Nanobody designs against an Actinomycetes antitoxin

Target antitoxin, possibly one domain of the full protein: MTISASEARSRFFPLIQQVNDDHVPVRISSKGGDAILMSAEDYDSWQETIYLLRSPANARRLMEAVARDRAGTSEVVKTMDELESLAGDV

Starting nanobody (VHH): QVQLVETGGGLVQAGGSLRLSCAASGSIFGIVLIGWFRQAPGKEREFVATIVWIEGNTYYADSVKGRFTISRDNGKNMVYLQMHSLKPEDTAIYYCAAVKNVLGRPPRLLYYWGQGTQVTVSS

Predicted starting complex, target first:
Amino acid sequence: MTISASEARSRFFPLIQQVNDDHVPVRISSKGGDAILMSAEDYDSWQETIYLLRSPANARRLMEAVARDRAGTSEVVKTMDELESLAGDV
Amino acid sequence: QVQLVETGGGLVQAGGSLRLSCAASGSIFGIVLIGWFRQAPGKEREFVATIVWIEGNTYYADSVKGRFTISRDNGKNMVYLQMHSLKPEDTAIYYCAAVKNVLGRPPRLLYYWGQGTQVTVSS
Repeated sequence: MTISASEARSRFFPLIQQVNDDHVPVRISSKGGDAILMSAEDYDSWQETIYLLRSPANARRLMEAVARDRAGTSEVVKTMDELESLAGDV
Repeated sequence: QVQLVETGGGLVQAGGSLRLSCAASGSIFGIVLIGWFRQAPGKEREFVATIVWIEGNTYYADSVKGRFTISRDNGKNMVYLQMHSLKPEDTAIYYCAAVKNVLGRPPRLLYYWGQGTQVTVSS
């Protein structure tokens, strides 16, 4: 969803509640550039996943899990706990 | 919600080169990596190469290291697999896949797959 900076200003507190409730980021457009409003919890989760993939062992284990996903399935749901359990020593 | 379209497959002589492209569209916010996988007839699907979305770290299967290069076009949602020194054993359907962090509680990963592109390497 994309809204103007003026609209974002007028709706600021409802927008904070909205992104925390539905977990859908909002793009805010302006002459000075665009911004993304998202819940801090969702941002932190996304950053944690990327950080875990700095480890070659974690990346390898994730790729092995993805490769085992059946051809023709469009989605496989994994929790962060499942990803952590795939992480190896070293 | 994420659509992936592979292009660039074809028939090539051993020792030749191909470049595969993967175009990502749809709800792409939250992607953590995009990777290439391949499946030869009668074999299990195997990992080929991946690039981490934001930081750009790359990882390769041992069988392709030094011959294949994965890259991303900044500003576009395009990922490329440059293949050199192709061998008959590289013959497979090549699939692009995206791993996305599904925002919300609990946080989860979803996998999205393209339909694949055939690469055939003749001797």

The site ran from a largely hydrophobic patch at target P25, M38 and W46, along helices bearing T49, L53, M63 and V66, to a loop around E75. In the starting design, binder F29 and L103 covered the first patch, CDR2 lay near target L53 and R54, and framework residues F37, F47 and W113 covered the M63–V66 stretch. The end of CDR3 followed the E75 loop.

All structures and changes in binding were computed, and none was measured in the lab. Residues are numbered sequentially along each chain, without an antibody numbering scheme. Every mutation was in the binder, and each design was compared with the parent sequence, meaning the best design up to that point.

1. V52W+N101H+L103F outperformed the start in silico and became the parent sequence. In CDR2, W52 kept the contact with target L53, hydrogen-bonded to its backbone and reached A59. In CDR3, H101 bonded to target S45 as well as T49, while F103 added H23, M38 and W46 to leucine's contacts with P25 and D42. The larger rings probably filled the surface better, though their contributions could not be separated.

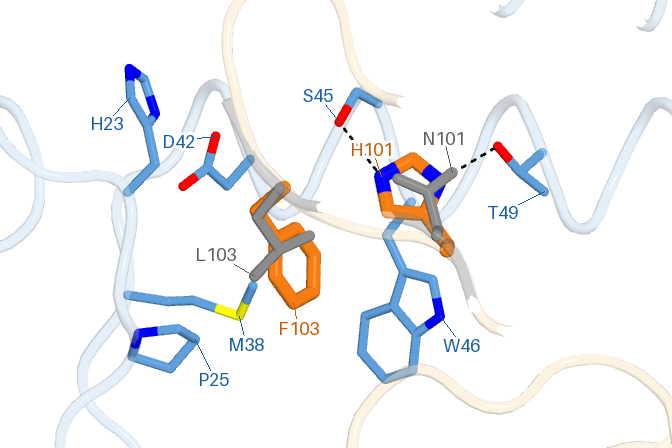
L103F and N101H, with old side chains in gray, new ones in orange, and target H23, P25, M38, D42, S45, W46 and T49 in blue. The close-ups each come from a single predicted structure, whose polar contacts are dashed; only those that persist from model to model count as bonds in the text.

2. E55W+F103R was predicted to be severely damaging. In the parent, E55 formed a salt bridge with target R54, and F103 covered the P25–M38–W46 patch. The mutant could not be placed reliably on the target, so its contacts offered no explanation, although arginine would plausibly suit that nonpolar patch poorly.

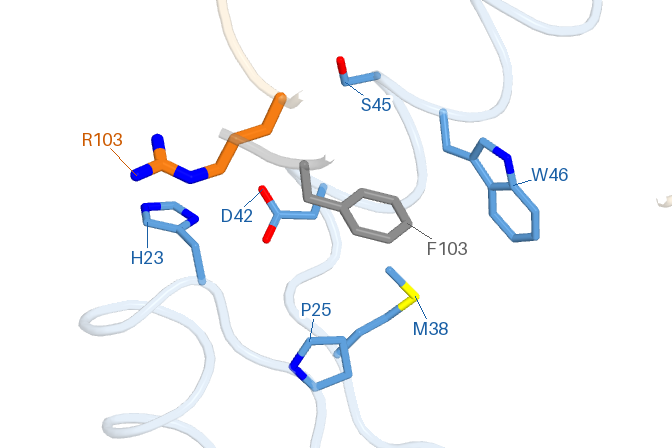
F103R with target H23, P25, M38, D42 and W46.

3. With Y59R+F103D+Y112R, predicted affinity decreased sharply. D103 held none of phenylalanine's contacts, perhaps because a short acid suited neither the hydrophobic patch nor nearby target D42. Position 59 in CDR2 shifted from target R60 to P56. R112 in CDR3 gained a salt bridge to target E75, which did not rescue the design.

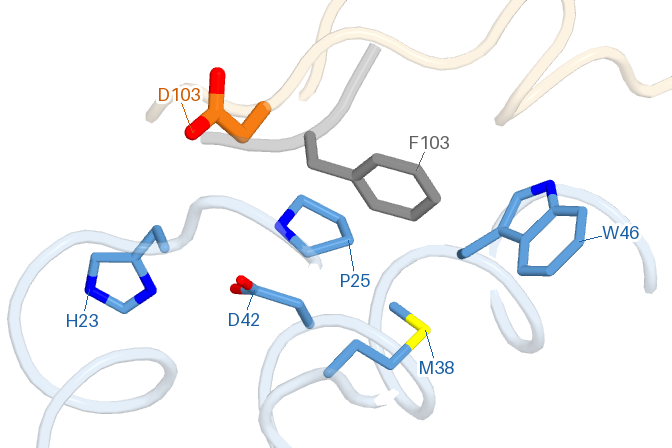
F103D with target H23, P25, M38, D42 and W46.

4. V32M+P106Q was predicted to be tolerated, with no gain, and the parent stayed. In CDR1, methionine added target W46 and I50 to valine's T49 and L53. Q106 lost proline's marginal contact with target T79, and binder R105 lost its salt bridge to E41. Gains and losses may have cancelled.

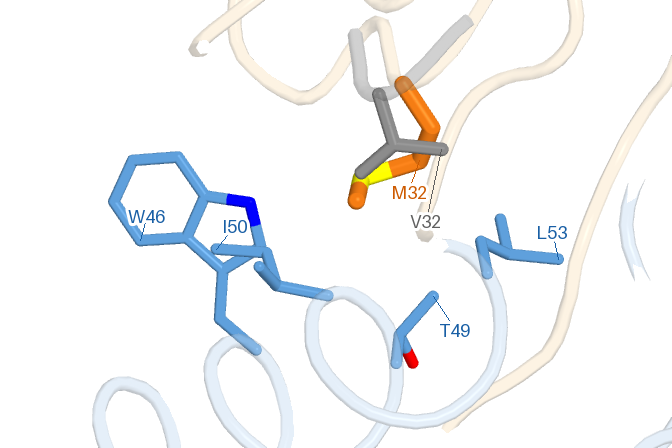
V32M beside target W46, T49, I50 and L53.

5. F29W+G35A+R108N was expected to hurt binding. In CDR1, W29 kept target P25, M38 and W46 but lost I36, and binder F103 lost P25, suggesting that the bigger ring disturbed their shared patch. A35 only grazed target M63, as glycine had, and N108 retained arginine's contact with V77.

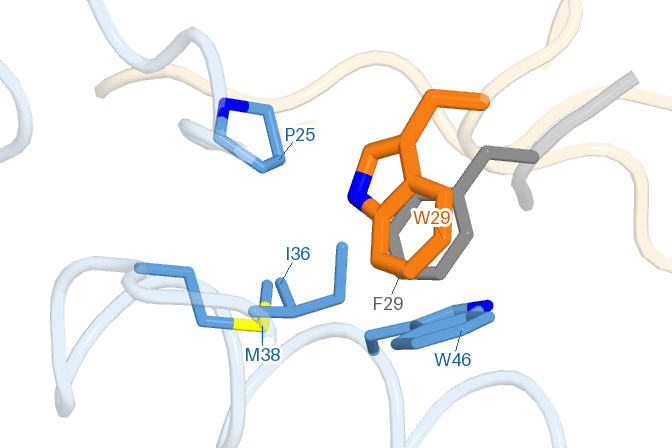
F29W with target P25, I36, M38 and W46.

6. G30E+Y112F left predicted affinity about the same and was not kept. Position 30 remained at the fringe of target W46, while the ring at 112 moved from E75 to T73. Binder Y111 gained hydrogen bonds to target D69 and S74, but L109 lost its backbone bond to K78, possibly an even trade.

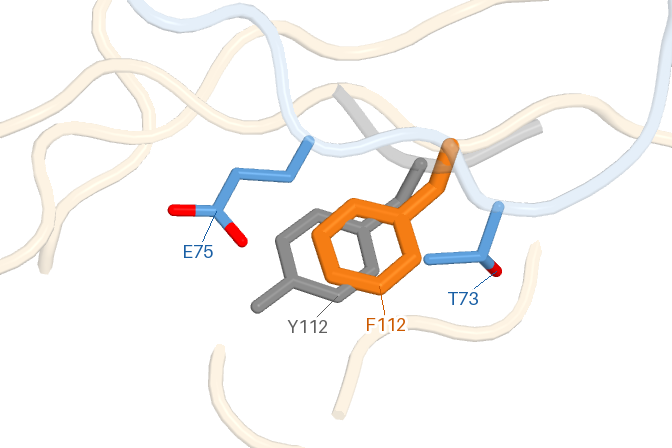
Y112F near target T73 and E75.

7. E55W+V99I+Y112R matched the parent in silico without replacing it. W55 exchanged the salt bridge to target R54 for packing against I50 and R54. I99 kept target M63 but lost L62, and R112 added a salt bridge to E75. Tolerance of E55W and Y112R here pointed to the other mutations as likelier causes of the losses in designs 2 and 3.

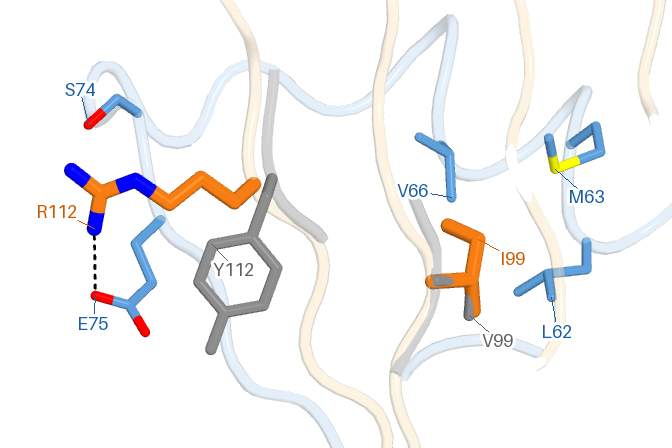
V99I and Y112R with target L62, M63, V66, S74 and E75.

8. E55R+Y59K+G104E underperformed badly in silico. R55 lost the pairing with target R54, and K59 gave up tyrosine's packing on R60, only brushing P56. Both put positive charge near target arginines, so repulsion was a plausible cause. E104 found no stable partner where glycine had lain near target H23 and D42.

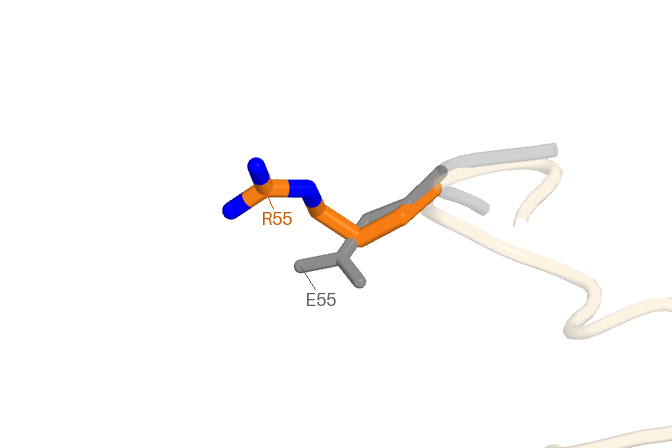
E55R, with the old binder overlaid on the new pose and no target residue near enough to draw.

9. L110K+Y111H was predicted to be advantageous, and both CDR3 mutations were carried forward. K110 gave up leucine's contact with target V77 but formed a salt bridge with E75. H111 kept target V66 and V76, lost L62 and K78, and hydrogen-bonded to D69 and the S74 backbone. Together, the two polar residues appeared to suit this acidic loop better.

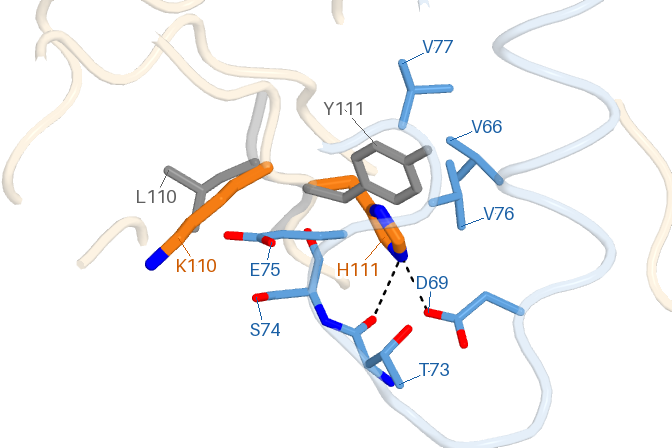
Y111H and L110K with target V66, D69, S74, E75, V76 and V77.

10. Y59L+L109I increased predicted affinity, giving a new parent sequence. L59 touched target P56 in addition to R60, and the side chain at 109 moved from target L62 to T49 and V77. Binder W52 also reached P56, and the Y60 backbone bonded to R60. A closer fit around target P56 may have helped, but neither mutation was tested alone.

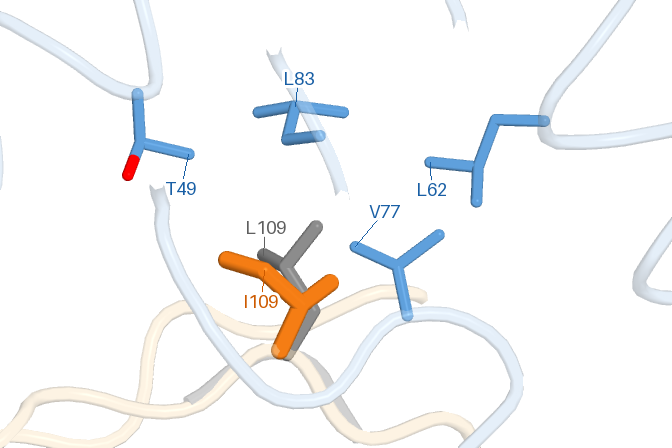
L109I among target T49, L62, V77 and L83.

11. For W52N+H101N+R105K, predicted affinity decreased. N52 lost tryptophan's backbone hydrogen bond to target L53 and its packing across L53, R54, P56 and A59. N101 still bonded to target S45 and T49, and K105 kept the E41 salt bridge while losing H23. The missing tryptophan therefore seemed the likeliest cause.

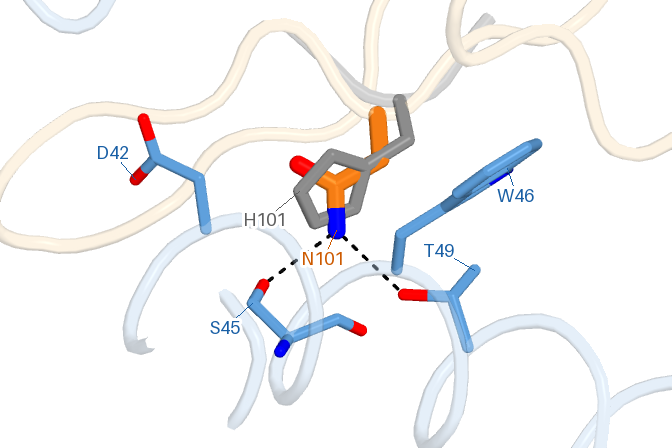
H101N with target D42, S45, W46 and T49.

12. G35N+F103R+G104D was expected to hurt greatly. R103 bonded to the backbone of target H23 but no longer covered M38 or W46. D104 made no lasting contact and brought an acid close to target D42, while N35 packed more closely on M63 than glycine had. The new hydrogen bond was probably a poor substitute for aromatic packing.

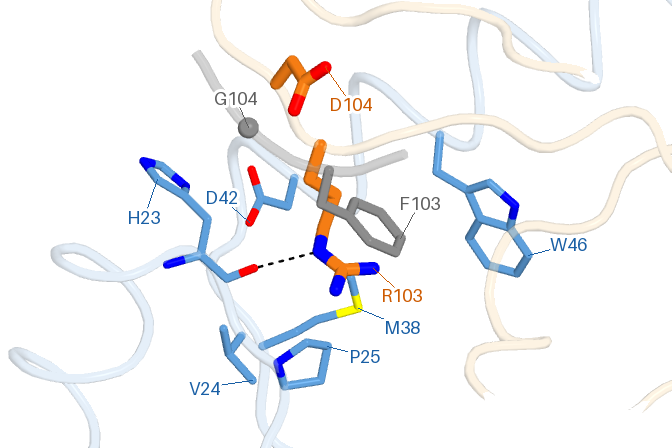
F103R and G104D with target H23, P25, M38, D42 and W46.

13. L59Y+H101L+I109L fell far below the parent in silico. It reversed design 10, with Y59 losing target P56 and L109 returning to L62. L101 packed against target W46, T49 and I50 but could not make histidine's hydrogen bonds to S45 and T49. Leaving those hydroxyls without this partner probably added to the cost of the reversions.

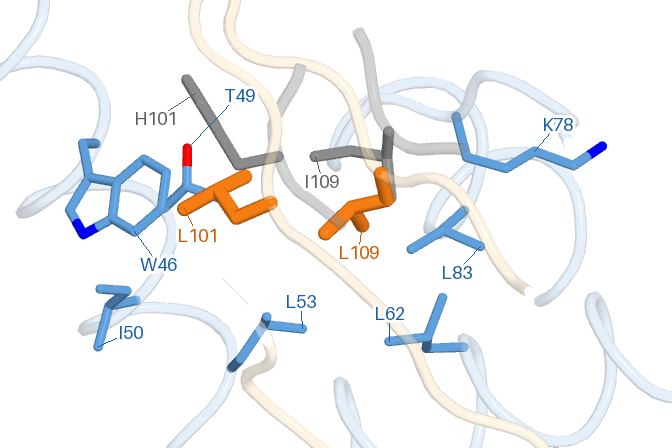
I109L and H101L with target W46, T49, I50, L62, K78 and L83.

14. F29S+T50E was predicted to be highly damaging. Serine lost all of phenylalanine's packing on target P25, M38 and W46. In CDR2, E50 kept threonine's contact with target M63 and added A59, but placed a charge against nonpolar side chains. Either change could have accounted for the loss.

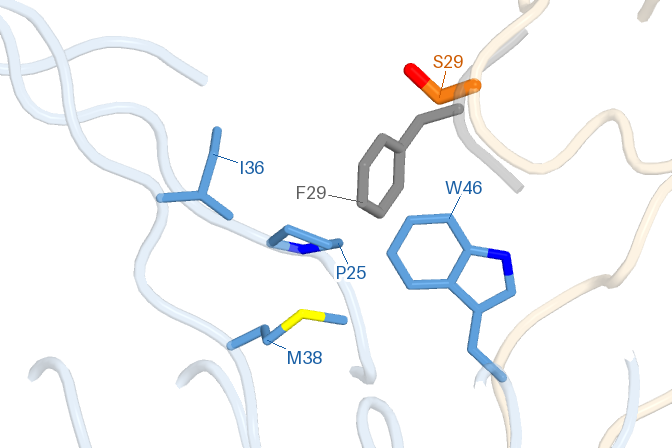
F29S with target P25, I36, M38 and W46.

15. G35D+F103T+H111N underperformed in silico. T103 bonded to the target H23 backbone but left P25, M38 and W46. N111 gained a backbone bond to target V76 while losing histidine's bonds to D69, T73 and S74. D35 set an acid against target M63, which glycine had scarcely touched, so three regions may have suffered at once.

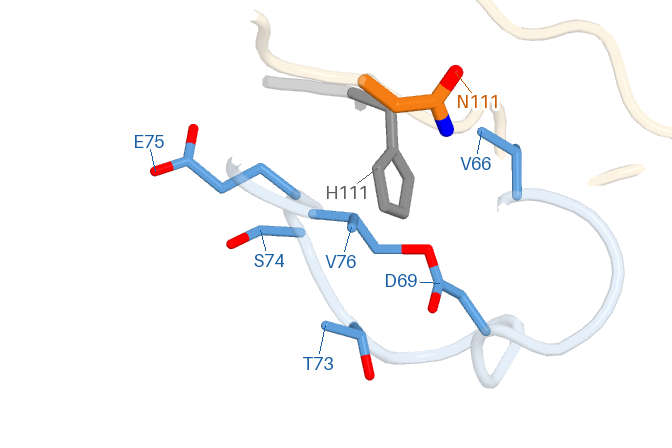
H111N beside target V66, D69, T73, S74, E75 and V76.

16. H101Y+G104I+R105F lowered predicted affinity. Y101 preserved histidine's packing and its bond to target S45, but not the bond to T49. F105 still touched target H23 but could not form arginine's salt bridge with E41, and I104 added bulk with hardly any contact. The lost polar interactions were a reasonable explanation.

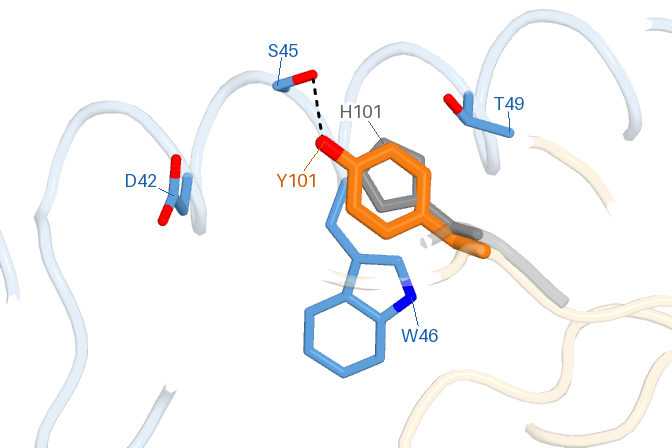
H101Y with target D42, S45, W46 and T49.

17. F103L+I109F was expected to hurt substantially. L103 kept target P25, M38 and D42 but lost H23 and W46. F109 reached well beyond isoleucine's T49 and V77, to target L53, L62, T79 and M80, while binder H101 lost its bond to S45. The extra bulk either failed to offset the loss at 103 or itself disturbed the fit.

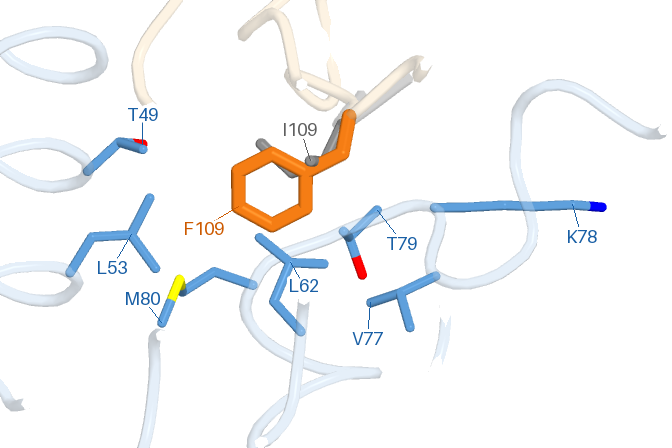
I109F among target T49, L53, L62, V77, K78, T79 and M80.

18. T50E+F103H brought a large decrease in predicted affinity. H103 touched the same target residues as phenylalanine, so contacts did not explain any cost there. E50 barely reached target M63, where threonine had packed, and binder H111 lost its bonds to the T73 and S74 backbone. As in design 14, charge beside M63 was suspect, though the more polar ring at 103 may also have mattered.

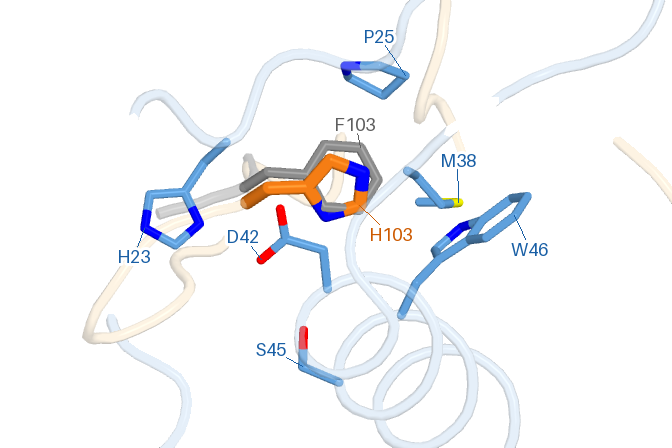
F103H with target H23, P25, M38, D42 and W46.

Design 10 was the best overall, carrying V52W+Y59L+N101H+L103F+L109I+L110K+Y111H. It far outperformed the start in silico, and its interface was predicted with confidence.

Final sequence: QVQLVETGGGLVQAGGSLRLSCAASGSIFGIVLIGWFRQAPGKEREFVATIWWIEGNTLYADSVKGRFTISRDNGKNMVYLQMHSLKPEDTAIYYCAAVKHVFGRPPRIKHYWGQGTQVTVSS

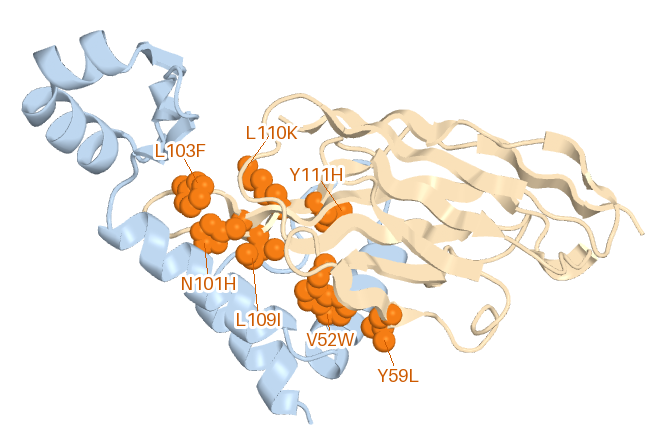
The final complex, with the target in pale blue, the binder in pale orange and side chains that differ from the start as orange spheres.

Because mutations always came in groups, the preferences at single positions were inferred. The predictions favored phenylalanine at binder positions 29 and 103, over target P25, M38 and W46, and every design that replaced either fared worse. Along the target helices, they favored tryptophan at 52 against L53 to A59, leucine at 59 against P56 and R60, and isoleucine at 109 between T49 and the loop residue V77. Binder L33, F37, F47, T50, V99 and W113 supplied an uncharged surface for target M63 and V66.

At the polar parts of the site, the predictions favored histidine at 101, able to pack while bonding to target S45 and T49, and histidine at 111 for D69 and the adjoining loop backbone. Basic residues at binder 105, 108 and 110 complemented target E41 and E75, while positions 30, 32, 106 and 112 tolerated the changes tried. The results argued against charged or smaller residues at 103, an acid at 50, positive charges facing target R54 and R60, and replacing the glycines at 35 and 104. Additional contacts alone did not reliably raise predicted affinity.